Biochemist: A phenylalanine sits in the middle of a strand at this site. What protein is it part of, and how does our minibinder meet it?

The target sequence: MKKLIKFLRENNLTVSSCESFTGGLFANLFTNYKNSSVLFKGAFCCYSDDFKVDVLNIDKNIIKKYSAVSVETIEDMLKNTQKLLNTDIVFAFTGYAPPSNVDNDLKGLSYIGYRYKDKNFILKFVNKSKISRKKYKILAINKIINEFLNNLKNN

The starting binder: MEIKRYIDSDGTEYVVILDGNKVIVYAYIEGKLKQVDEYEAQNPIREATVKDGRLIVYTEDGEQVIIDISN

Modelled complex:
Amino acid sequence: MKKLIKFLRENNLTVSSCESFTGGLFANLFTNYKNSSVLFKGAFCCYSDDFKVDVLNIDKNIIKKYSAVSVETIEDMLKNTQKLLNTDIVFAFTGYAPPSNVDNDLKGLSYIGYRYKDKNFILKFVNKSKISRKKYKILAINKIINEFLNNLKNN
Amino acid sequence: MEIKRYIDSDGTEYVVILDGNKVIVYAYIEGKLKQVDEYEAQNPIREATVKDGRLIVYTEDGEQVIIDISN
């Protein structure tokens, strides 16, 4: 988180988040830093499918066909959040944080990603380790932040 | 170094060059081959494919990355 905020300040970039399973934890961790309101414009906590449809304007047929935990759904989460909040960067998170009542092949599965310069980068994040629900959320958040920062070094 | 060709569902021809942990993507646009993306993974790349305007990268350590390459 510290390295991300340093980068955003140095480049005058704004950020928002679209959070399903993380439940607002990205926004919480970000806003712990001094003067974060200049960088962080807001977040959606889109915890239900109805919120994704009714508030984020995600096509209900995409969610029905691919589920809320899919590449297709996180793409719409990223794109529609960027349109609504108009920030330079959007981070998004959808998945099955443990414990979850899903099929074994879906346990610990999430899609996490960012949208930057009108392009999406999405990671299929799988962690089946016996860890707390909160630790799973923190690992997912740290993973996509590190991927974003690493991809900048390669640009 | 591997070179693979893909024709996407919209008819766009892509050329994907895979070398260790780096992938470069070209698209055939108006009769010319133009670089449209590149990605450098933290670990060696096992396979990279194009489908529905997305670059799908599989790393040797089992990660899957999906990168938007359509405009």
């Amino acid at each position: 988180m510290k390295k991300l905020i340093k980068f955003l300040r140095e480049n005058n970039l704004t950020v928002s988040s679209c959070e399903s399973f993380t439940g607002g934890l990205f926004a919480n961790l970000f806003t712990n830093y001094k003067n974060s309101s200049v960088l962080f414009k807001g977040a959606f906590c889109c915890y239900s499918d109805d919120f994704k449809v009714d508030v984020l304007n995600i096509d209900k047929n995409i969610i029905k066909k691919y589920s809320a935990v899919s590449v297709e759904t996180i793409e719409d989460m990223l794109k529609n959040t960027q349109k609504l909040l108009n920030t330079d960067i959007v981070f998004a998170f959808t998945g099955y944080a443990p414990p979850s009542n899903v099929d074994n092949d879906l346990k610990g599965l999430s899609y996490i990603g960012y949208r930057y310069k009108d392009k999406n980068f999405i990671l299929k994040f799988v962690n089946k380790s016996k860890i707390s629900r909160k630790k799973y959320k923190i690992l997912a958040i740290n993973k996509i932040i590190n991927e974003f920062l690493n991809n900048l070094k390669n640009n | 170094m591997e070179i693979k060709r893909y024709i996407d569902s919209d008819g766009t021809e892509y050329v994907v060059i895979l070398d260790g942990n780096k992938v470069i993507v070209y698209a055939y646009i108006e009769g010319k081959l133009k670089q449209v993306d590149e990605y450098e993974a933290q670990n060696p790349i096992r396979e990279a494919t194009v489908k529905d305007g997305r670059l799908i990268v599989y790393t040797e350590d089992g990660e899957q990355v999906i990168i938007d390459i359509s405009n």

Structural biologist: This is competence damage-inducible protein A from Spiroplasma, possibly one domain of it. Every structure and binding outcome here is computed, and none comes from an experiment. The binder's seventh strand pairs with the target backbone at N120, I122 and K124, while binder Y39, V65 and I67 gather around that phenylalanine, F121. Residues we name from V71 upward are the target's, and lower numbers are the binder's.

Biochemist: The first step is Q42M, at a loop glutamine that hydrogen-bonds to target E147. What happens?

Structural biologist: Predicted binding is essentially unchanged, so the start remains the running best. Methionine lies against N146, E147 and N150, and that packing, with new contacts from Y39 and E40, may offset the lost bond.

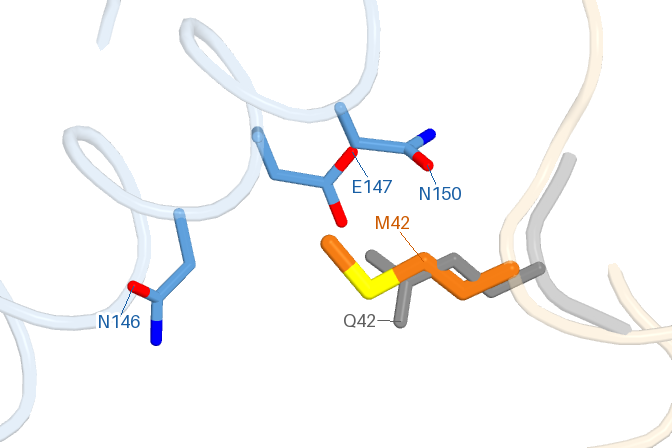
Q42M beside target N146, E147 and N150, with the old side chain gray, the new one orange and target residues blue. Each close-up shows one of several predicted models, with close polar atoms joined by dashes; a bond that most other predictions lack is treated as absent in the text.

Biochemist: What about D37E+E40F+Q42R? Besides Q42's bond, D37 has a salt bridge to target K119, and E40 touches N154.

Structural biologist: It underperforms in silico and is dropped. The binder has no reliable placement, so contacts cannot tell us which change matters.

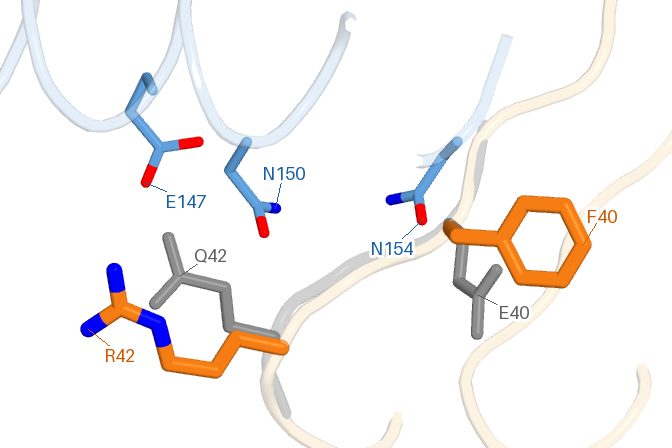
Q42R and E40F overlaid on the earlier pose, near target E147, N150 and N154.

Biochemist: I66 on the pairing strand rests against target V71 and I122. How does I66Y fare?

Structural biologist: Predicted binding is improved, making this the running best. Tyrosine keeps both contacts and the backbone bond to I122, while Q42 gains a hydrogen bond to N150 and R54 settles against E75. The larger ring may cover this hydrophobic patch more fully.

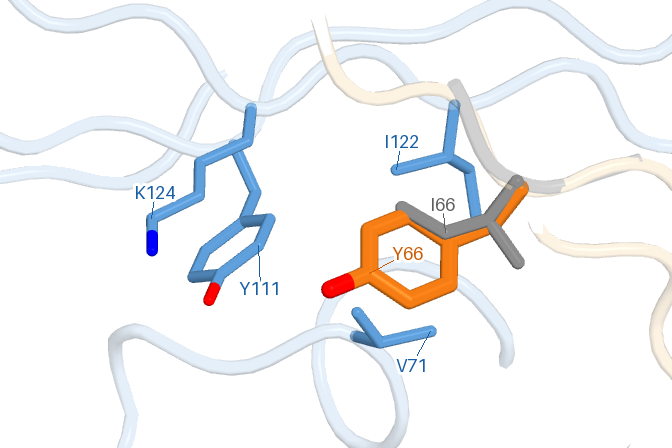
I66Y with target V71, Y111, I122 and K124.

Biochemist: And K22E+D37I+D68R? K22 has no stable partner, D37 bridges to K119, and D68 pairs with N120's backbone.

Structural biologist: That reduces predicted binding. R68 forms a salt bridge with target E75, but isoleucine gives up the one with K119. That loss may contribute, though the changes aren't separated.

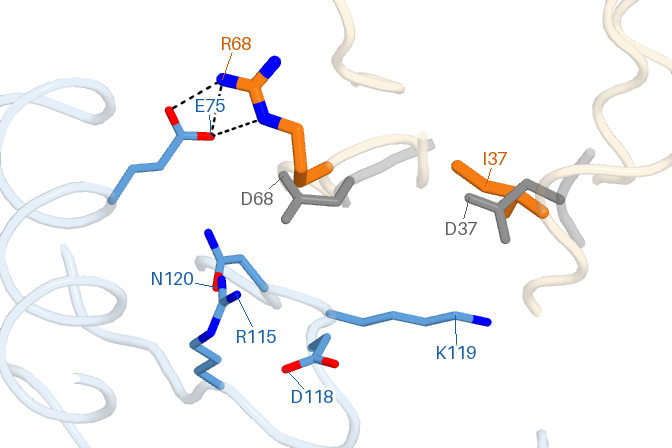
D68R and D37I with target E75, R115, D118, K119 and N120.

Biochemist: Take Y39L+R54F+Q64N. Y39 touches F121, R54 lies on V71 and bridges to E72 and E75, and Q64 pairs with K124.

Structural biologist: It underperforms badly in silico, with no dependable docking. Removing a positive charge beside the target's glutamates and shrinking a neighbor of F121 are both plausible causes.

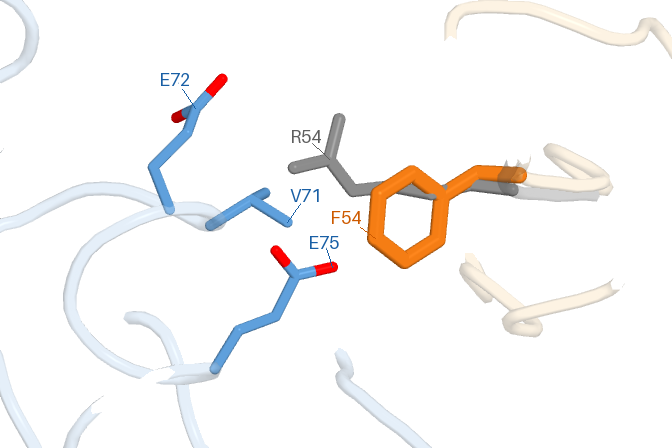
R54F overlaid on the earlier pose, near target V71, E72 and E75.

Biochemist: What does Q64E do alone, where glutamine lies along target K124?

Structural biologist: Predicted binding holds about level, so it isn't kept. Glutamate preserves the backbone pairing and adds a salt bridge to K124, perhaps worth little in competition with water.

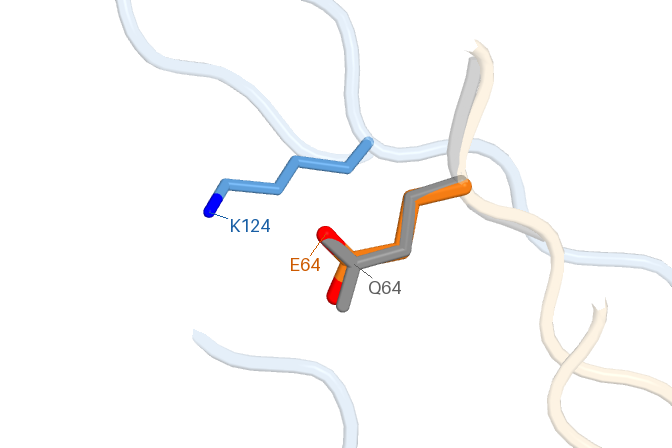
Q64E beside target K124.

Biochemist: Then D68E, at the aspartate that touches target N120 and bonds to its backbone?

Structural biologist: This outperforms the running best in silico and is carried forward with I66Y. E68 keeps the pairing, bridges to R115, touches K119 and adds a hydrogen bond to N120's backbone. The extra methylene probably gives the carboxylate the reach it needs.

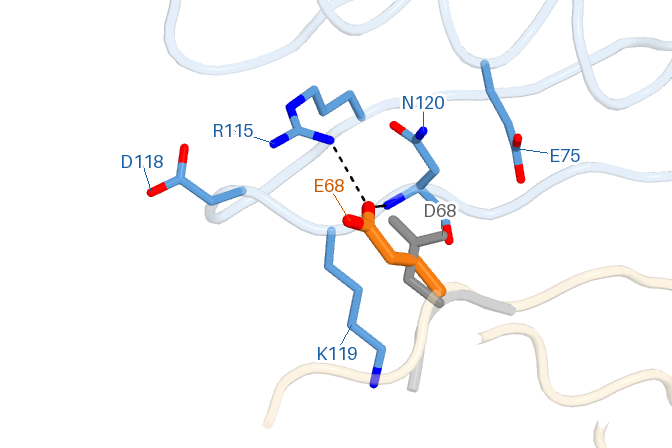
D68E with target E75, R115, D118, K119 and N120.

Biochemist: How about E40R+Q42K+Y66F? E40 meets N154, Q42 bonds to E147 and N150, and Y66 now touches Y111 as well as V71 and I122.

Structural biologist: Predicted binding is sharply reduced. No trustworthy complex emerges, so we cannot judge the tyrosine's hydroxyl from this.

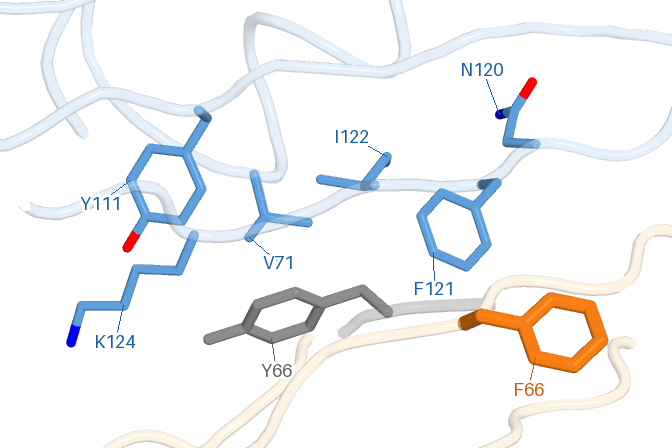
Y66F with target V71, Y111, N120, F121, I122 and K124.

Biochemist: And E40R by itself? E40 rests on target N154 and makes a backbone hydrogen bond there.

Structural biologist: Again predicted binding falls steeply, and the placement is uncertain. This change alone could account for the previous result. The target is rich in lysine, so reversing the charge may be unfavorable, although the N154 contact doesn't explain it.

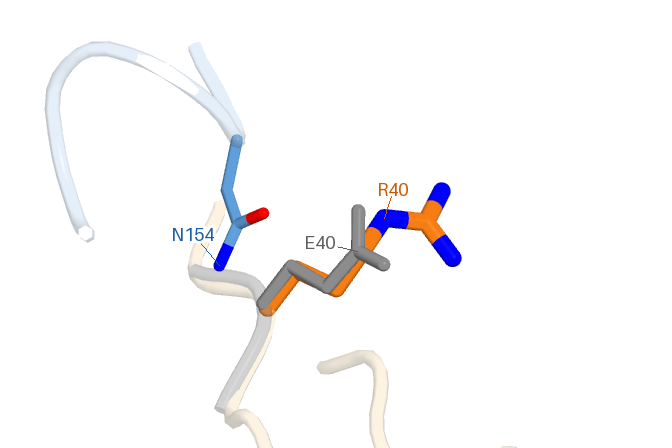
E40R overlaid on the earlier pose, beside target N154.

Biochemist: Next is E40S+V65N+E68K. E40 contacts N154, V65 sits against F121 and L123, and E68 bridges to R115.

Structural biologist: In silico it underperforms by a wide margin. S40 makes a backbone bond to N155, N65 keeps F121 but loses L123, and K68 loses the N120 pairing and puts a positive charge near R115. Repulsion and poorer hydrophobic packing may both contribute.

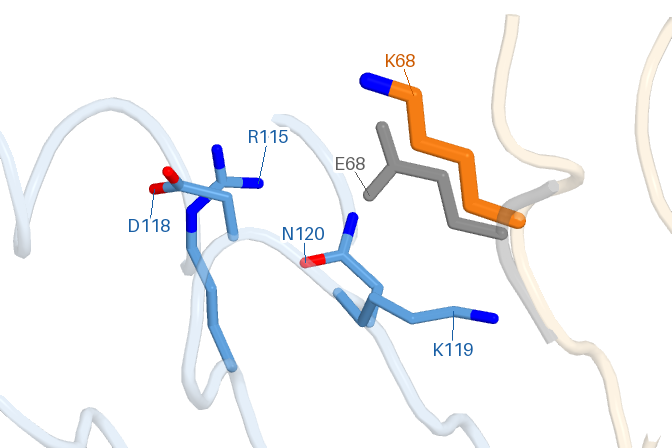
E68K with target R115, D118, K119 and N120.

Biochemist: What of M1P+E38F+Q64E? Neither M1 nor E38 has a lasting target contact, and Q64 pairs with K124.

Structural biologist: Predicted binding is improved, and all three join the running best. P1 makes no stable contact, F38 only grazes N154 and N155, and E64 bridges to K124, while V65 loses L123 and Y66 loses Y111. Since Q64E alone was neutral earlier, the contacts leave this gain unexplained.

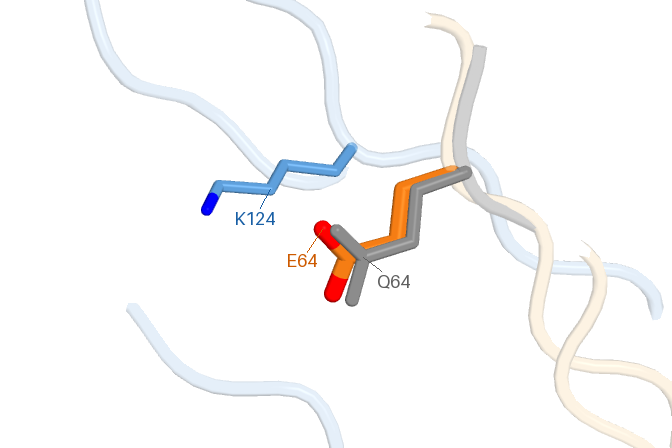
Q64E next to target K124.

Biochemist: E68D shortens the glutamate that reaches target R115. What follows?

Structural biologist: Predicted binding is reduced, so glutamate stays. Aspartate keeps the N120 pairing but loses R115, and contacts elsewhere go too, including D37's bridge to K119. This supports the idea that length matters here.

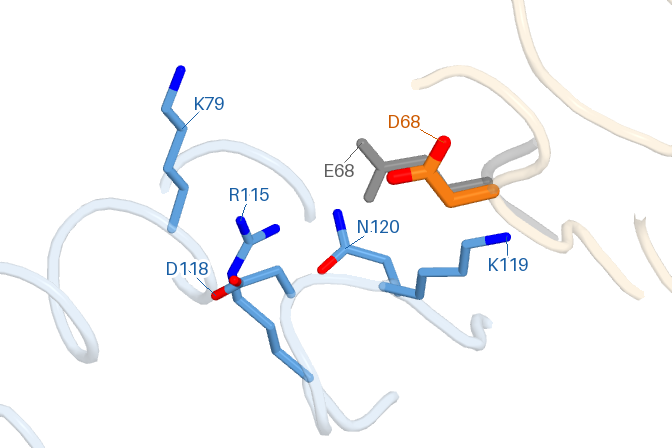
E68D with target K79, R115, D118, K119 and N120.

Biochemist: And Q35R+Q42D+I69V? Of these, only Q42 consistently touches the target, at E147 and N150.

Structural biologist: It falls far below the running best in silico. R35 and V69 still lack partners, D42 places a negative charge near E147, and E63 slips off L123. Repulsion is a likely contributor.

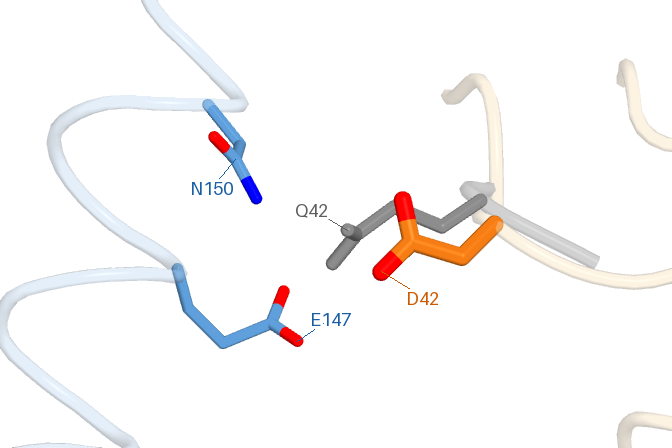
Q42D with target E147 and N150.

Biochemist: How does Q42D fare alone, replacing the amide bonded to E147 and N150?

Structural biologist: It also underperforms in silico, though less severely. Aspartate still bonds to N150, but trades the E147 bond for probable repulsion. The other changes presumably deepened the previous loss.

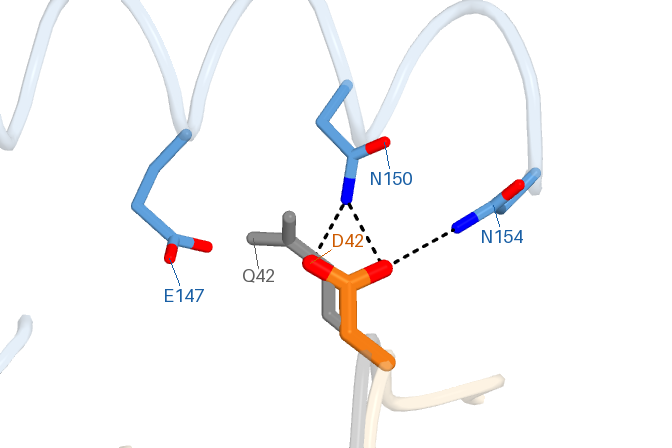
Q42D with target E147, N150 and N154.

Biochemist: What about L55V, on the sixth strand, where leucine has no persistent target contact?

Structural biologist: Predicted binding drops. Valine has no such contact either, so the interface offers no explanation. The smaller, branched side chain might alter the binder's own packing.

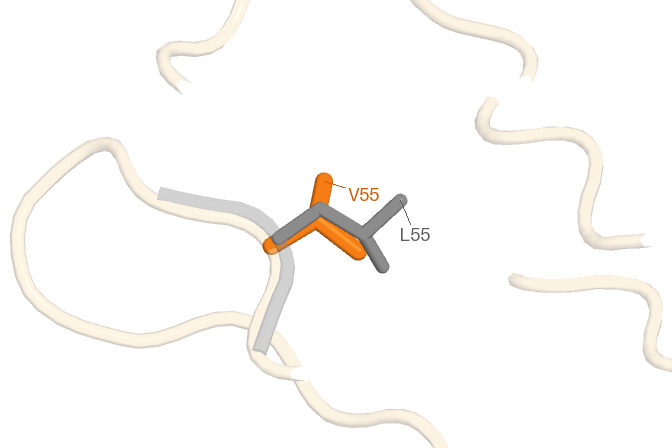
L55V, with no target residue near enough to draw.

Biochemist: Consider E64W+I67Y+E68W. The glutamates bridge to target K124 and R115, and I67 leans on F121.

Structural biologist: Predicted binding is greatly reduced. The backbone pairing survives, Y67 keeps F121 and bonds to K119, and the tryptophans lie against K124, E75 and N120. The salt bridges are gone, though, and added bulk apparently doesn't replace them.

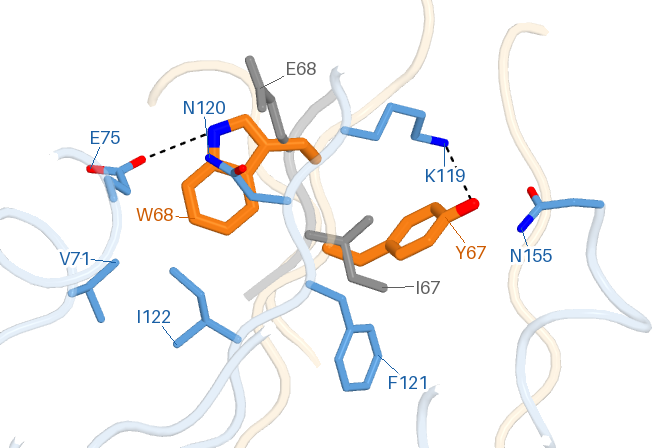
E68W and I67Y with target V71, E75, K119, N120, F121, I122 and N155.

Biochemist: And R54H, where arginine lies across target V71 and bridges to E75?

Structural biologist: Histidine underperforms in silico. It touches and hydrogen-bonds to E75, but the salt bridge and V71 contact disappear, and Y66 no longer packs against I122. Arginine's length and charge probably both help.

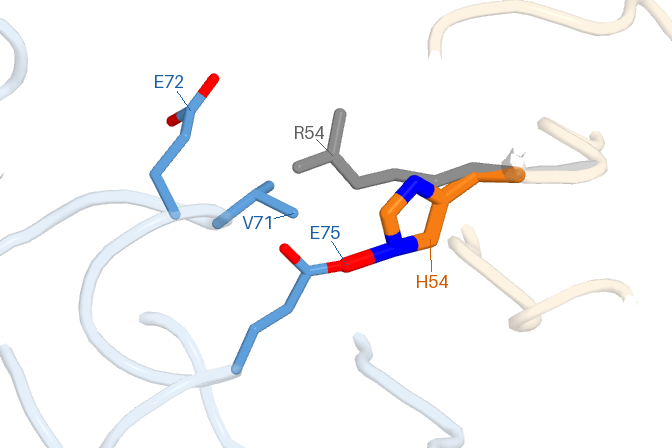
R54H with target V71, E72 and E75.

Biochemist: Which design comes out best overall?

Structural biologist: The one carrying M1P+E38F+Q64E+I66Y+D68E. It far outperforms the start in silico, and its interface is confidently predicted.

Its sequence: PEIKRYIDSDGTEYVVILDGNKVIVYAYIEGKLKQVDFYEAQNPIREATVKDGRLIVYTEDGEEVYIEISN

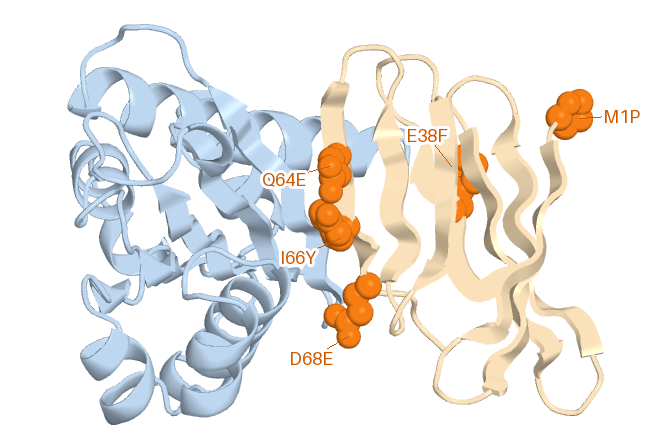
The whole final complex, with the target pale blue, the binder pale orange and side chains that differ from the start as orange spheres.

Biochemist: So what does this target want from a binder?

Structural biologist: The predictions favor a strand whose positions 64, 66 and 68 pair with the backbone of target K124, I122 and N120. Binder Y39, V65 and I67 surround F121, though none is varied alone, and tyrosine is preferred to isoleucine at 66, over V71 and I122.

Around that center, they favor complementary charges with enough reach: glutamate at 68 for R115 and arginine at 54 for E75. The best design also keeps D37 against K119 and E63 against K143, while either glutamine or glutamate suits 64. Position 42 does best uncharged, as glutamine or methionine.

They disfavor aspartate at 42 or 68, arginine at 40, histidine at 54 and valine at 55. On the weaker evidence of combined changes, they also argue against positive or bulky aromatic side chains at 68.